# A nanobody against a bacterial methyltransferase-domain protein

The target is a bacterial methylated-DNA-[protein]-cysteine S-methyltransferase DNA binding domain-containing protein.

Target sequence: MFNLSGQVFKVVRKIPRGGFLTYKEVARLANRPRAWRAVGNILNKNPDFKTIPCHRVIRSDGEIGGYRYGAKRKIALLKKEGIIINSNGKITFRPPK

Starting nanobody, numbered sequentially along the chain: QVQLVESGGGLVQAGGSLRLSCAASGFSVIFFNMAWYRQAPGKEREWVAAILAGGGGTKYADSVKGRFTISRDNAKNTVYLQMNSLKPEDTAVYYCYVKRGREYWGQGTQVTVSA

Computed backbone of the complex, before any changes:
Amino acid sequence: MFNLSGQVFKVVRKIPRGGFLTYKEVARLANRPRAWRAVGNILNKNPDFKTIPCHRVIRSDGEIGGYRYGAKRKIALLKKEGIIINSNGKITFRPPK
Amino acid sequence: QVQLVESGGGLVQAGGSLRLSCAASGFSVIFFNMAWYRQAPGKEREWVAAILAGGGGTKYADSVKGRFTISRDNAKNTVYLQMNSLKPEDTAVYYCYVKRGREYWGQGTQVTVSA
Repeated sequence: MFNLSGQVFKVVRKIPRGGFLTYKEVARLANRPRAWRAVGNILNKNPDFKTIPCHRVIRSDGEIGGYRYGAKRKIALLKKEGIIINSNGKITFRPPK
Repeated sequence: QVQLVESGGGLVQAGGSLRLSCAASGFSVIFFNMAWYRQAPGKEREWVAAILAGGGGTKYADSVKGRFTISRDNAKNTVYLQMNSLKPEDTAVYYCYVKRGREYWGQGTQVTVSA
């Protein structure tokens, strides 16, 4: 029997510090590519925030997305891990000179 | 340890096509933003294209929009730059790039576009 929640957590556990995935890509990697909204709901109910880095999952448009402990905390965690977030709270690519 | 190795460069006539590859090791390409840069003789290195982590999309410099396509193959841990409608001004050494705490650059691959 295929358990979406279990597959989602397995995928998210693999995201290293400083990396991220989108909700859509988590759904694809969990073999349910159309289930990205369900991924969001699953991560919101994460039973073990210490070992499952749900803060490393963001929206495909670069918006941070939701987080159980608030967007401010999620941004702080991402910044601490070296991810560049602009003044509008979006993850951006910023090419070096 | 992180390494990036570019390949696929060469000599091509204007209007032609090339596909560059950047084989990565020491990390999985799906989790990090990756980019291609290029440097023509006597010029500063310039950004060409980026592919954002985890399906976050692609971005292109204006000079290459519509002609170049960046993509990635997660199974091969490789990022590609498909270059179509090549012009002499695309002549440069092309570099693969990732920021993973530190910045990492490949050795580069030469692309030469003849008139």

All structures and binding outcomes here are predictions, with no affinity measurements behind them.

## The binder's CDR2 and CDR3 loops

What happens on changing the binder's glycine 54 to tyrosine, in CDR2? The mutant scores far below the starting design, which remains the incumbent, or best design so far. Gly54 hydrogen-bonds through its backbone to the target's Thr22, whereas the tyrosine mutant cannot be placed on the target with any confidence. A large ring may not fit where the backbones come so close.

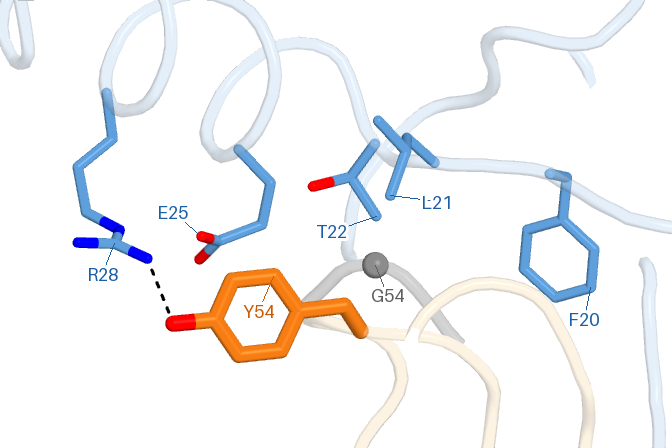
Glycine 54 to tyrosine near the target's Phe20, Thr22 and Glu25, with the old side chain gray, the new one orange and target residues blue. Here and below, any dashes link polar atoms that lie close in one sampled model; only those that persist from model to model count as bonds in the text.

How does arginine 100 to asparagine, in CDR3, fare? It is predicted to be advantageous and becomes the incumbent. Neither residue touches the target consistently, and the binder's Ile30 loses a contact with the target's Leu29, so the contacts do not explain the gain. Shedding a positive charge might help against a target rich in lysine and arginine.

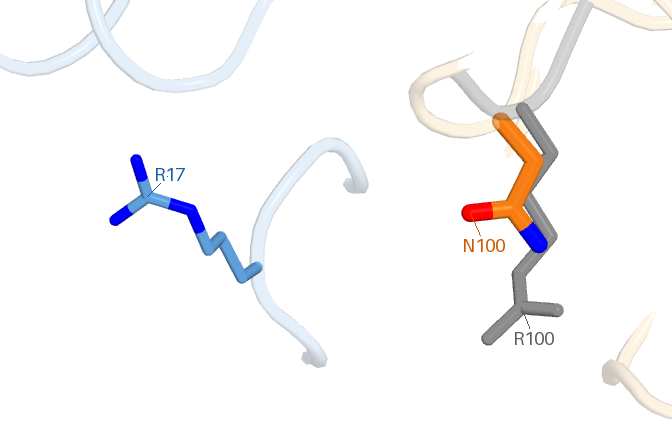
Arginine 100 to asparagine, shown with the target's Arg17.

## CDR2 and the surface around the target's Phe20

Does changing leucine 52 to valine matter? Predicted binding is about the same, and leucine stays. Leu52 rests against the target's Phe93, while the shorter valine meets Phe20 instead, apparently an even trade of one aromatic partner for another.

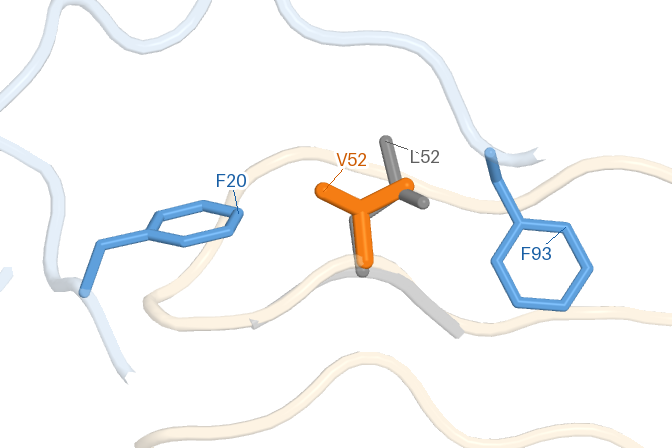
Leucine 52 to valine, with the target's Phe20 and Phe93.

What about glycine 56 to leucine? The substitution is predicted to be tolerated, but the incumbent stands. Glycine only grazes the target's Thr22 and Ser60, whereas leucine lies against both, as well as Phe20 and Ile58. There seems to be room here, although added contact alone brings no clear benefit.

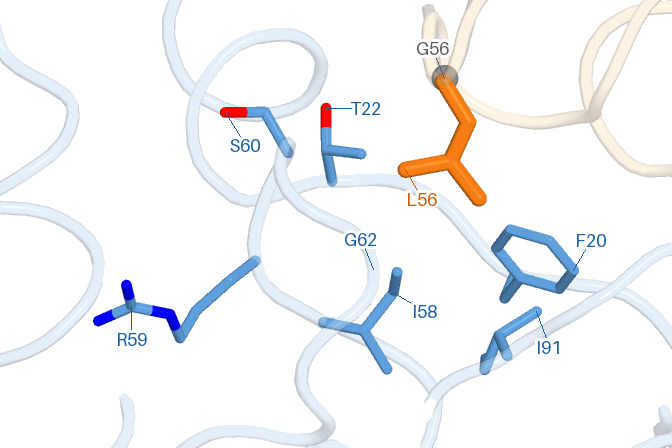
Glycine 56 to leucine, with the target's Phe20, Thr22, Ile58 and Ser60.

How does the interface respond to alanine 53 to histidine? This mutant is expected to be a much weaker binder and is dropped. Histidine keeps alanine's contact with the target's Phe20, reaches Leu21, and hydrogen-bonds to Glu25 and the Phe20 backbone. However, the binder's Gly54 loses its hydrogen bonds to Thr22, and Ile30 leaves Glu25. The larger side chain probably displaces the loop, costing more than its new bonds repay.

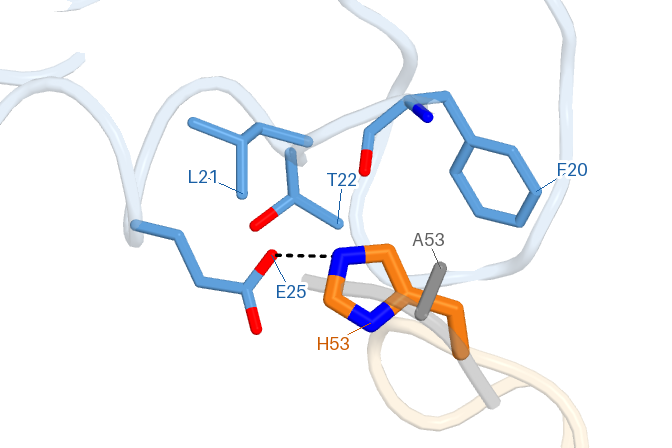
Alanine 53 to histidine, with the target's Phe20, Leu21, Thr22 and Glu25.

Where does glycine 56 to isoleucine land? It scores above the incumbent and replaces it, with Asn100 carried along. Where glycine made only glancing contact, isoleucine meets the target's Phe20, Thr22, Ile58, Gly62 and Ile91, though the binder's Gly54 gives up its backbone-to-backbone bond with Thr22. Leucine reached neither Gly62 nor Ile91, which suggests that shape matters along with hydrophobicity.

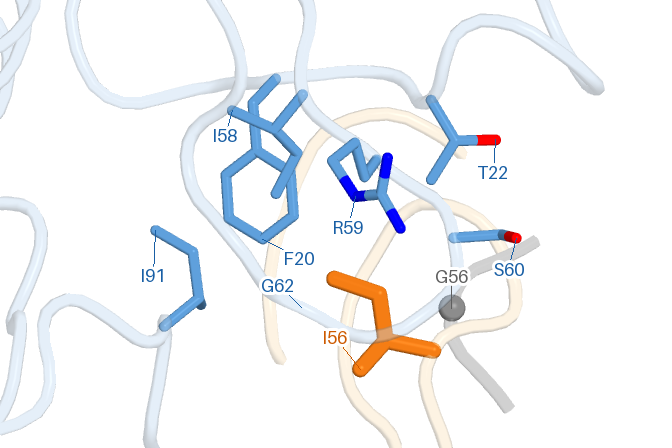
Glycine 56 to isoleucine, with the target's Phe20, Thr22, Ile58, Gly62 and Ile91.

## CDR1 and position 56 of CDR2

What comes of phenylalanine 32 to tyrosine, in CDR1? The mutant is predicted to bind worse, so phenylalanine stays. Both rings lie on the target's Pro16, Gly18 and Gly19, and tyrosine adds a hydrogen bond to the Arg17 backbone. The contacts give no clear reason for the decline, though a hydroxyl must shed water to form such a bond and may not recover that cost.

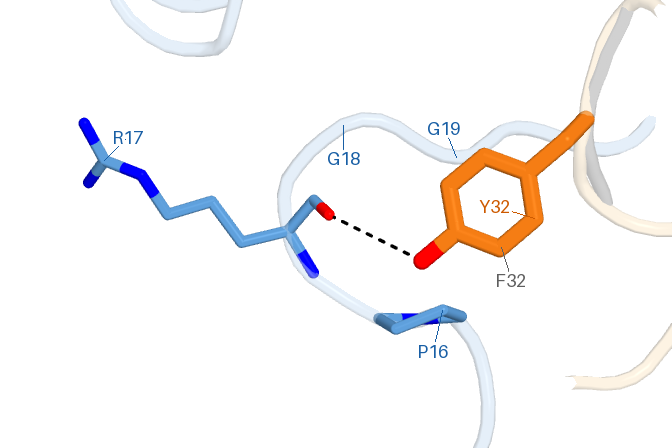
Phenylalanine 32 to tyrosine, with the target's Pro16, Arg17, Gly18 and Gly19.

And isoleucine 56 to asparagine? The substitution is predicted to be severely damaging and is discarded. All of isoleucine's contacts disappear, leaving asparagine against the target's Ser60 alone. A polar amide is probably a poor partner for the nonpolar side chains of Phe20, Ile58 and Ile91.

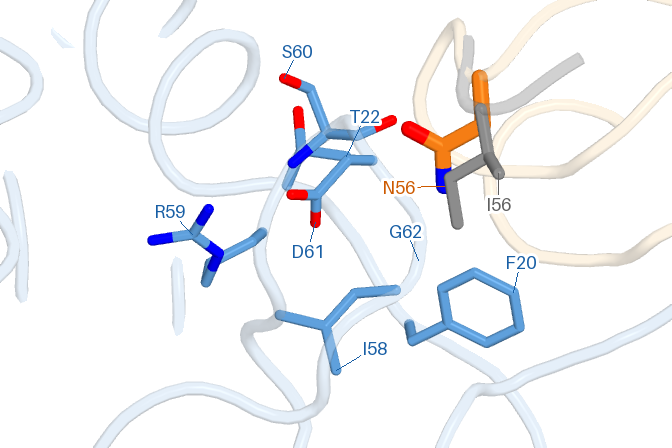
Isoleucine 56 to asparagine, with the target's Phe20, Thr22, Ile58, Ser60 and Gly62.

What does asparagine 33 to valine do in CDR1? It scores far below the incumbent, and asparagine is retained. Valine keeps the contact with the target's Phe20 and adds Phe93, but the binder's Ile56 loses Ile91 and its Trp105 loses Pro96. The branched side chain may shift how the binder sits, although these changes hardly account for so large a fall.

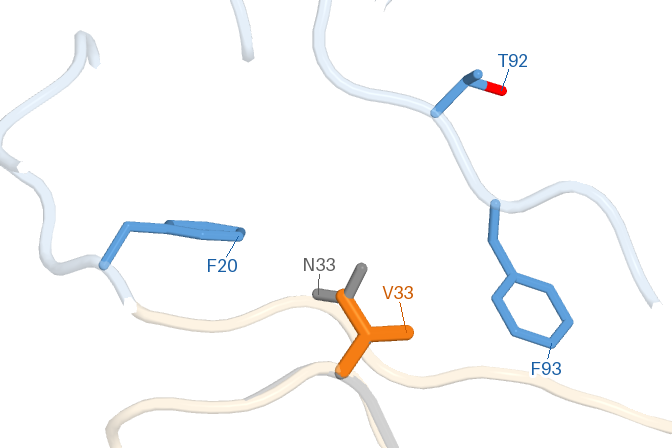
Asparagine 33 to valine, with the target's Phe20, Thr92 and Phe93.

How does isoleucine 56 to methionine compare? It scores about level with the incumbent, which keeps isoleucine. Methionine still reaches the target's Phe20, Ile58, Gly62 and Ile91, exchanging Thr22 for Ser60. Elsewhere, gains and losses are mixed: the binder's Gly54 recovers its backbone pairing with Thr22, for instance, while Ala35 leaves Phe93. A flexible nonpolar chain seems able to cover much the same patch.

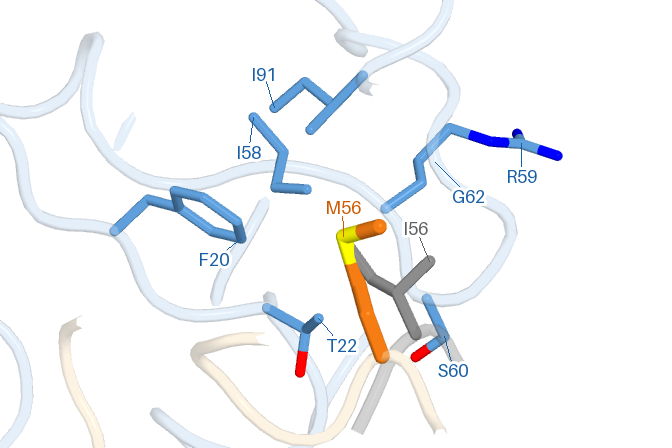
Isoleucine 56 to methionine, with the target's Phe20, Ile58, Ser60, Gly62 and Ile91.

What follows from isoleucine 56 to tyrosine? A weaker binder is expected, and isoleucine again stays. Tyrosine lies along the target's Ser60, Asp61 and Gly62 and hydrogen-bonds to the Ile91 backbone, but abandons Phe20, Thr22 and Ile58. Leucine, isoleucine and methionine all touch Phe20 and Ile58, while asparagine and tyrosine miss both, so these two residues appear to matter most to a side chain here.

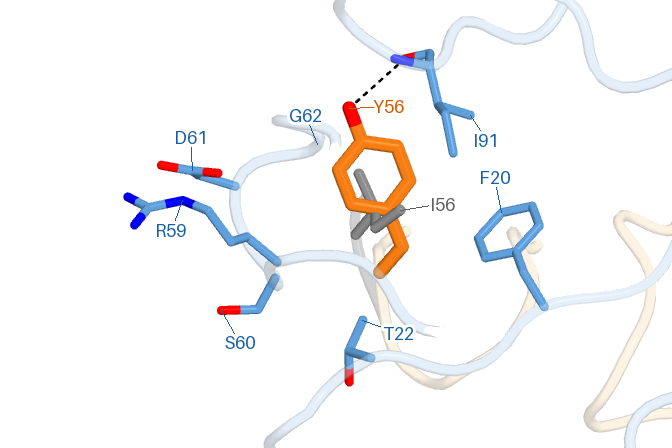
Isoleucine 56 to tyrosine, with the target's Phe20, Ser60, Asp61, Gly62 and Ile91.

## Around the target's Thr22 and Phe93

What is the effect of glycine 54 to glutamate? The substitution is predicted to be damaging, and glycine remains. Glutamate forms a salt bridge with the target's Arg28, but it also presses against the like-charged Glu25, and the backbone hydrogen bond to Thr22 is gone. Together with the tyrosine mutant, this suggests that a side chain here hinders the loop's close approach.

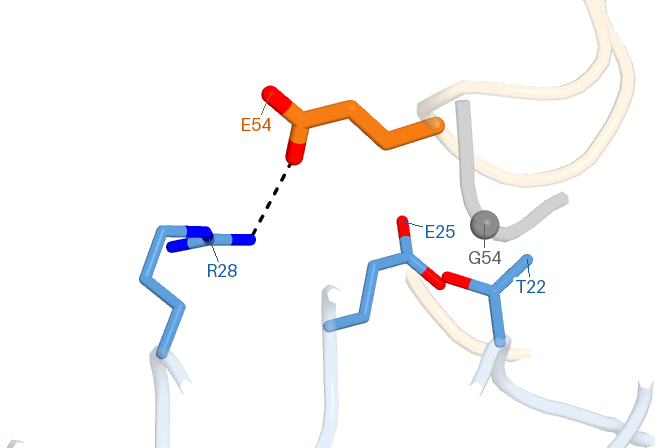
Glycine 54 to glutamate, with the target's Thr22, Glu25 and Arg28.

How does alanine 50 to methionine, in CDR2, turn out? It scores below the incumbent and is set aside. Either residue touches the target's Phe93, but with methionine present the binder's Trp47 loses that ring as Asn33 gains it, and Ile56 leaves Ile58 and Gly62. The longer chain probably crowds its neighbors.

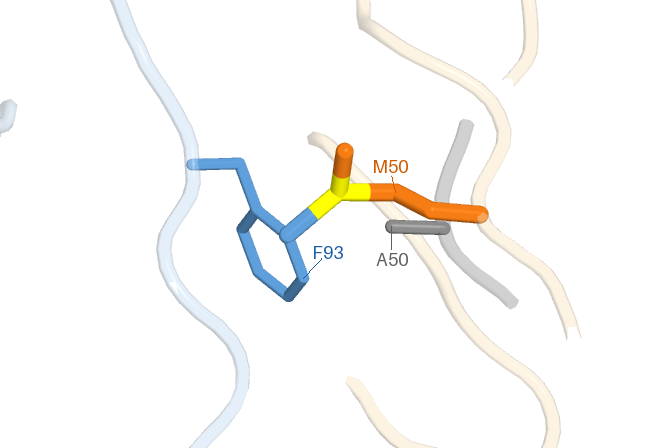
Alanine 50 to methionine, with the target's Phe93.

What about alanine 35 to isoleucine, in CDR1? The mutant is predicted to bind better and takes over as incumbent. Alanine touches only the target's Phe93, while isoleucine spans Phe93 and Pro95, plausibly filling spare nonpolar space. The binder's Tyr37 gains a hydrogen bond to the Pro96 backbone, and Gly54 regains its backbone pairing with Thr22. These gains seem to outweigh Asn33 leaving Phe20 and Ile56 leaving Gly62 and Ile91.

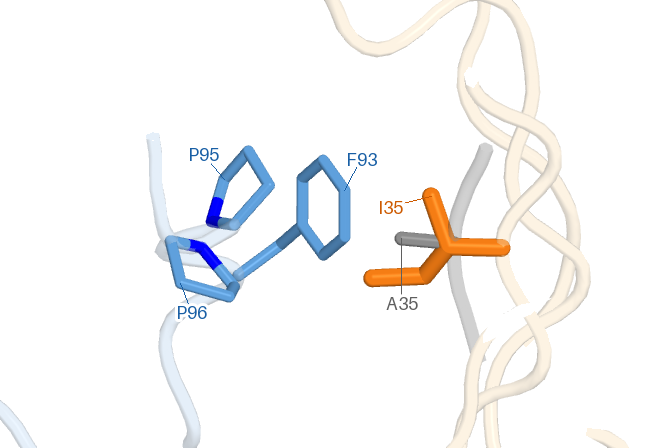
Alanine 35 to isoleucine, with the target's Phe93, Pro95 and Pro96.

## The target's Pro16 and Pro96

What happens with phenylalanine 32 to glutamine? Predicted binding is far worse, so phenylalanine is kept. The ring covered the target's Pro16, Gly18 and Gly19, but glutamine finds no lasting contact, and the binder's neighboring Phe31 loses its backbone hydrogen bond with Phe20. Since tyrosine also fell short, though by less, this loop appears to suit a flat ring without a polar group.

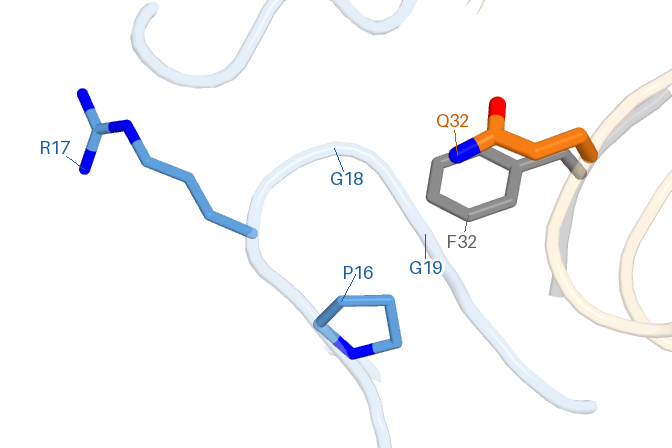
Phenylalanine 32 to glutamine, with the target's Pro16, Gly18 and Gly19.

How does tyrosine 97 to arginine, in CDR3, fare? It scores well below the incumbent, by a large margin, and is not kept. Both side chains touch the target's Pro96, but the binder's Ile35 loses Pro95 in the mutant. Aromatic rings pair well with proline, and a flexible, charged chain is probably a poor substitute.

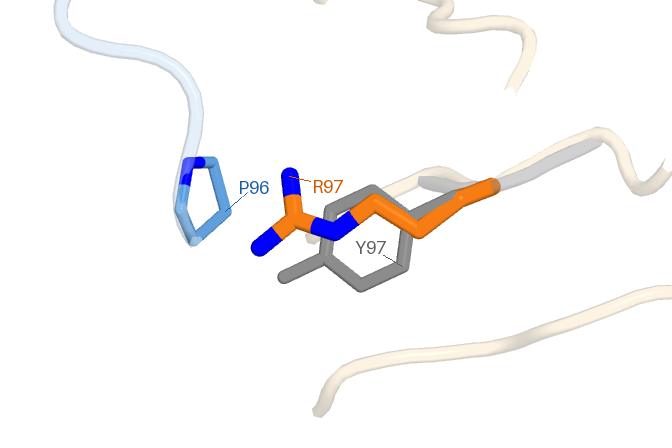
Tyrosine 97 to arginine, with the target's Pro96.

## What this target wants from a binder

The best design combines alanine 35 to isoleucine, glycine 56 to isoleucine and arginine 100 to asparagine. It is predicted to bind far better than the starting nanobody, with a confidently modelled interface.

Final sequence: QVQLVESGGGLVQAGGSLRLSCAASGFSVIFFNMIWYRQAPGKEREWVAAILAGGIGTKYADSVKGRFTISRDNAKNTVYLQMNSLKPEDTAVYYCYVKNGREYWGQGTQVTVSA

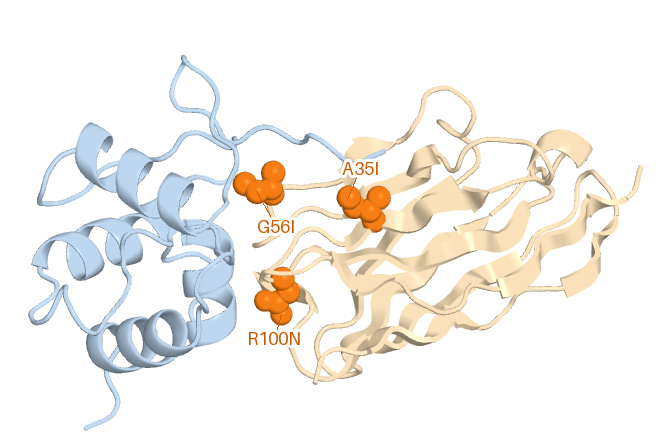
The final complex, with the target pale blue, the binder pale orange and side chains that differ from the start as orange spheres.

The predictions favor a largely nonpolar interface secured by backbone hydrogen bonds. In CDR1, phenylalanine at 32 suits the target's Pro16, Gly18 and Gly19. The binder's Ile30 and Phe31, never varied, cover Leu21, and Phe31 pairs with the Phe20 backbone. In CDR2, small residues are favored at 53 and 54, letting Gly54 bond to the target's Thr22, while position 56 does best with isoleucine or methionine against Phe20 and Ile58.

The target's Phe93 is surrounded by the binder's Ile35, Trp47, Ala50, Leu52 and Lys59. Here the predictions favor isoleucine at 35 and a small residue at 50, with leucine or valine acceptable at 52. Tyr37 and Tyr97 of the binder hold the target's Pro96. Asparagine is preferred to valine at 33 and to arginine at 100, although neither position makes steady contact in the final model.

The predictions disfavor bulk at 50, 53 and 54, polar groups at 32 and 56, and arginine at 97. They also warn against prizing a new side-chain hydrogen bond or salt bridge when it displaces backbone pairing or nonpolar packing.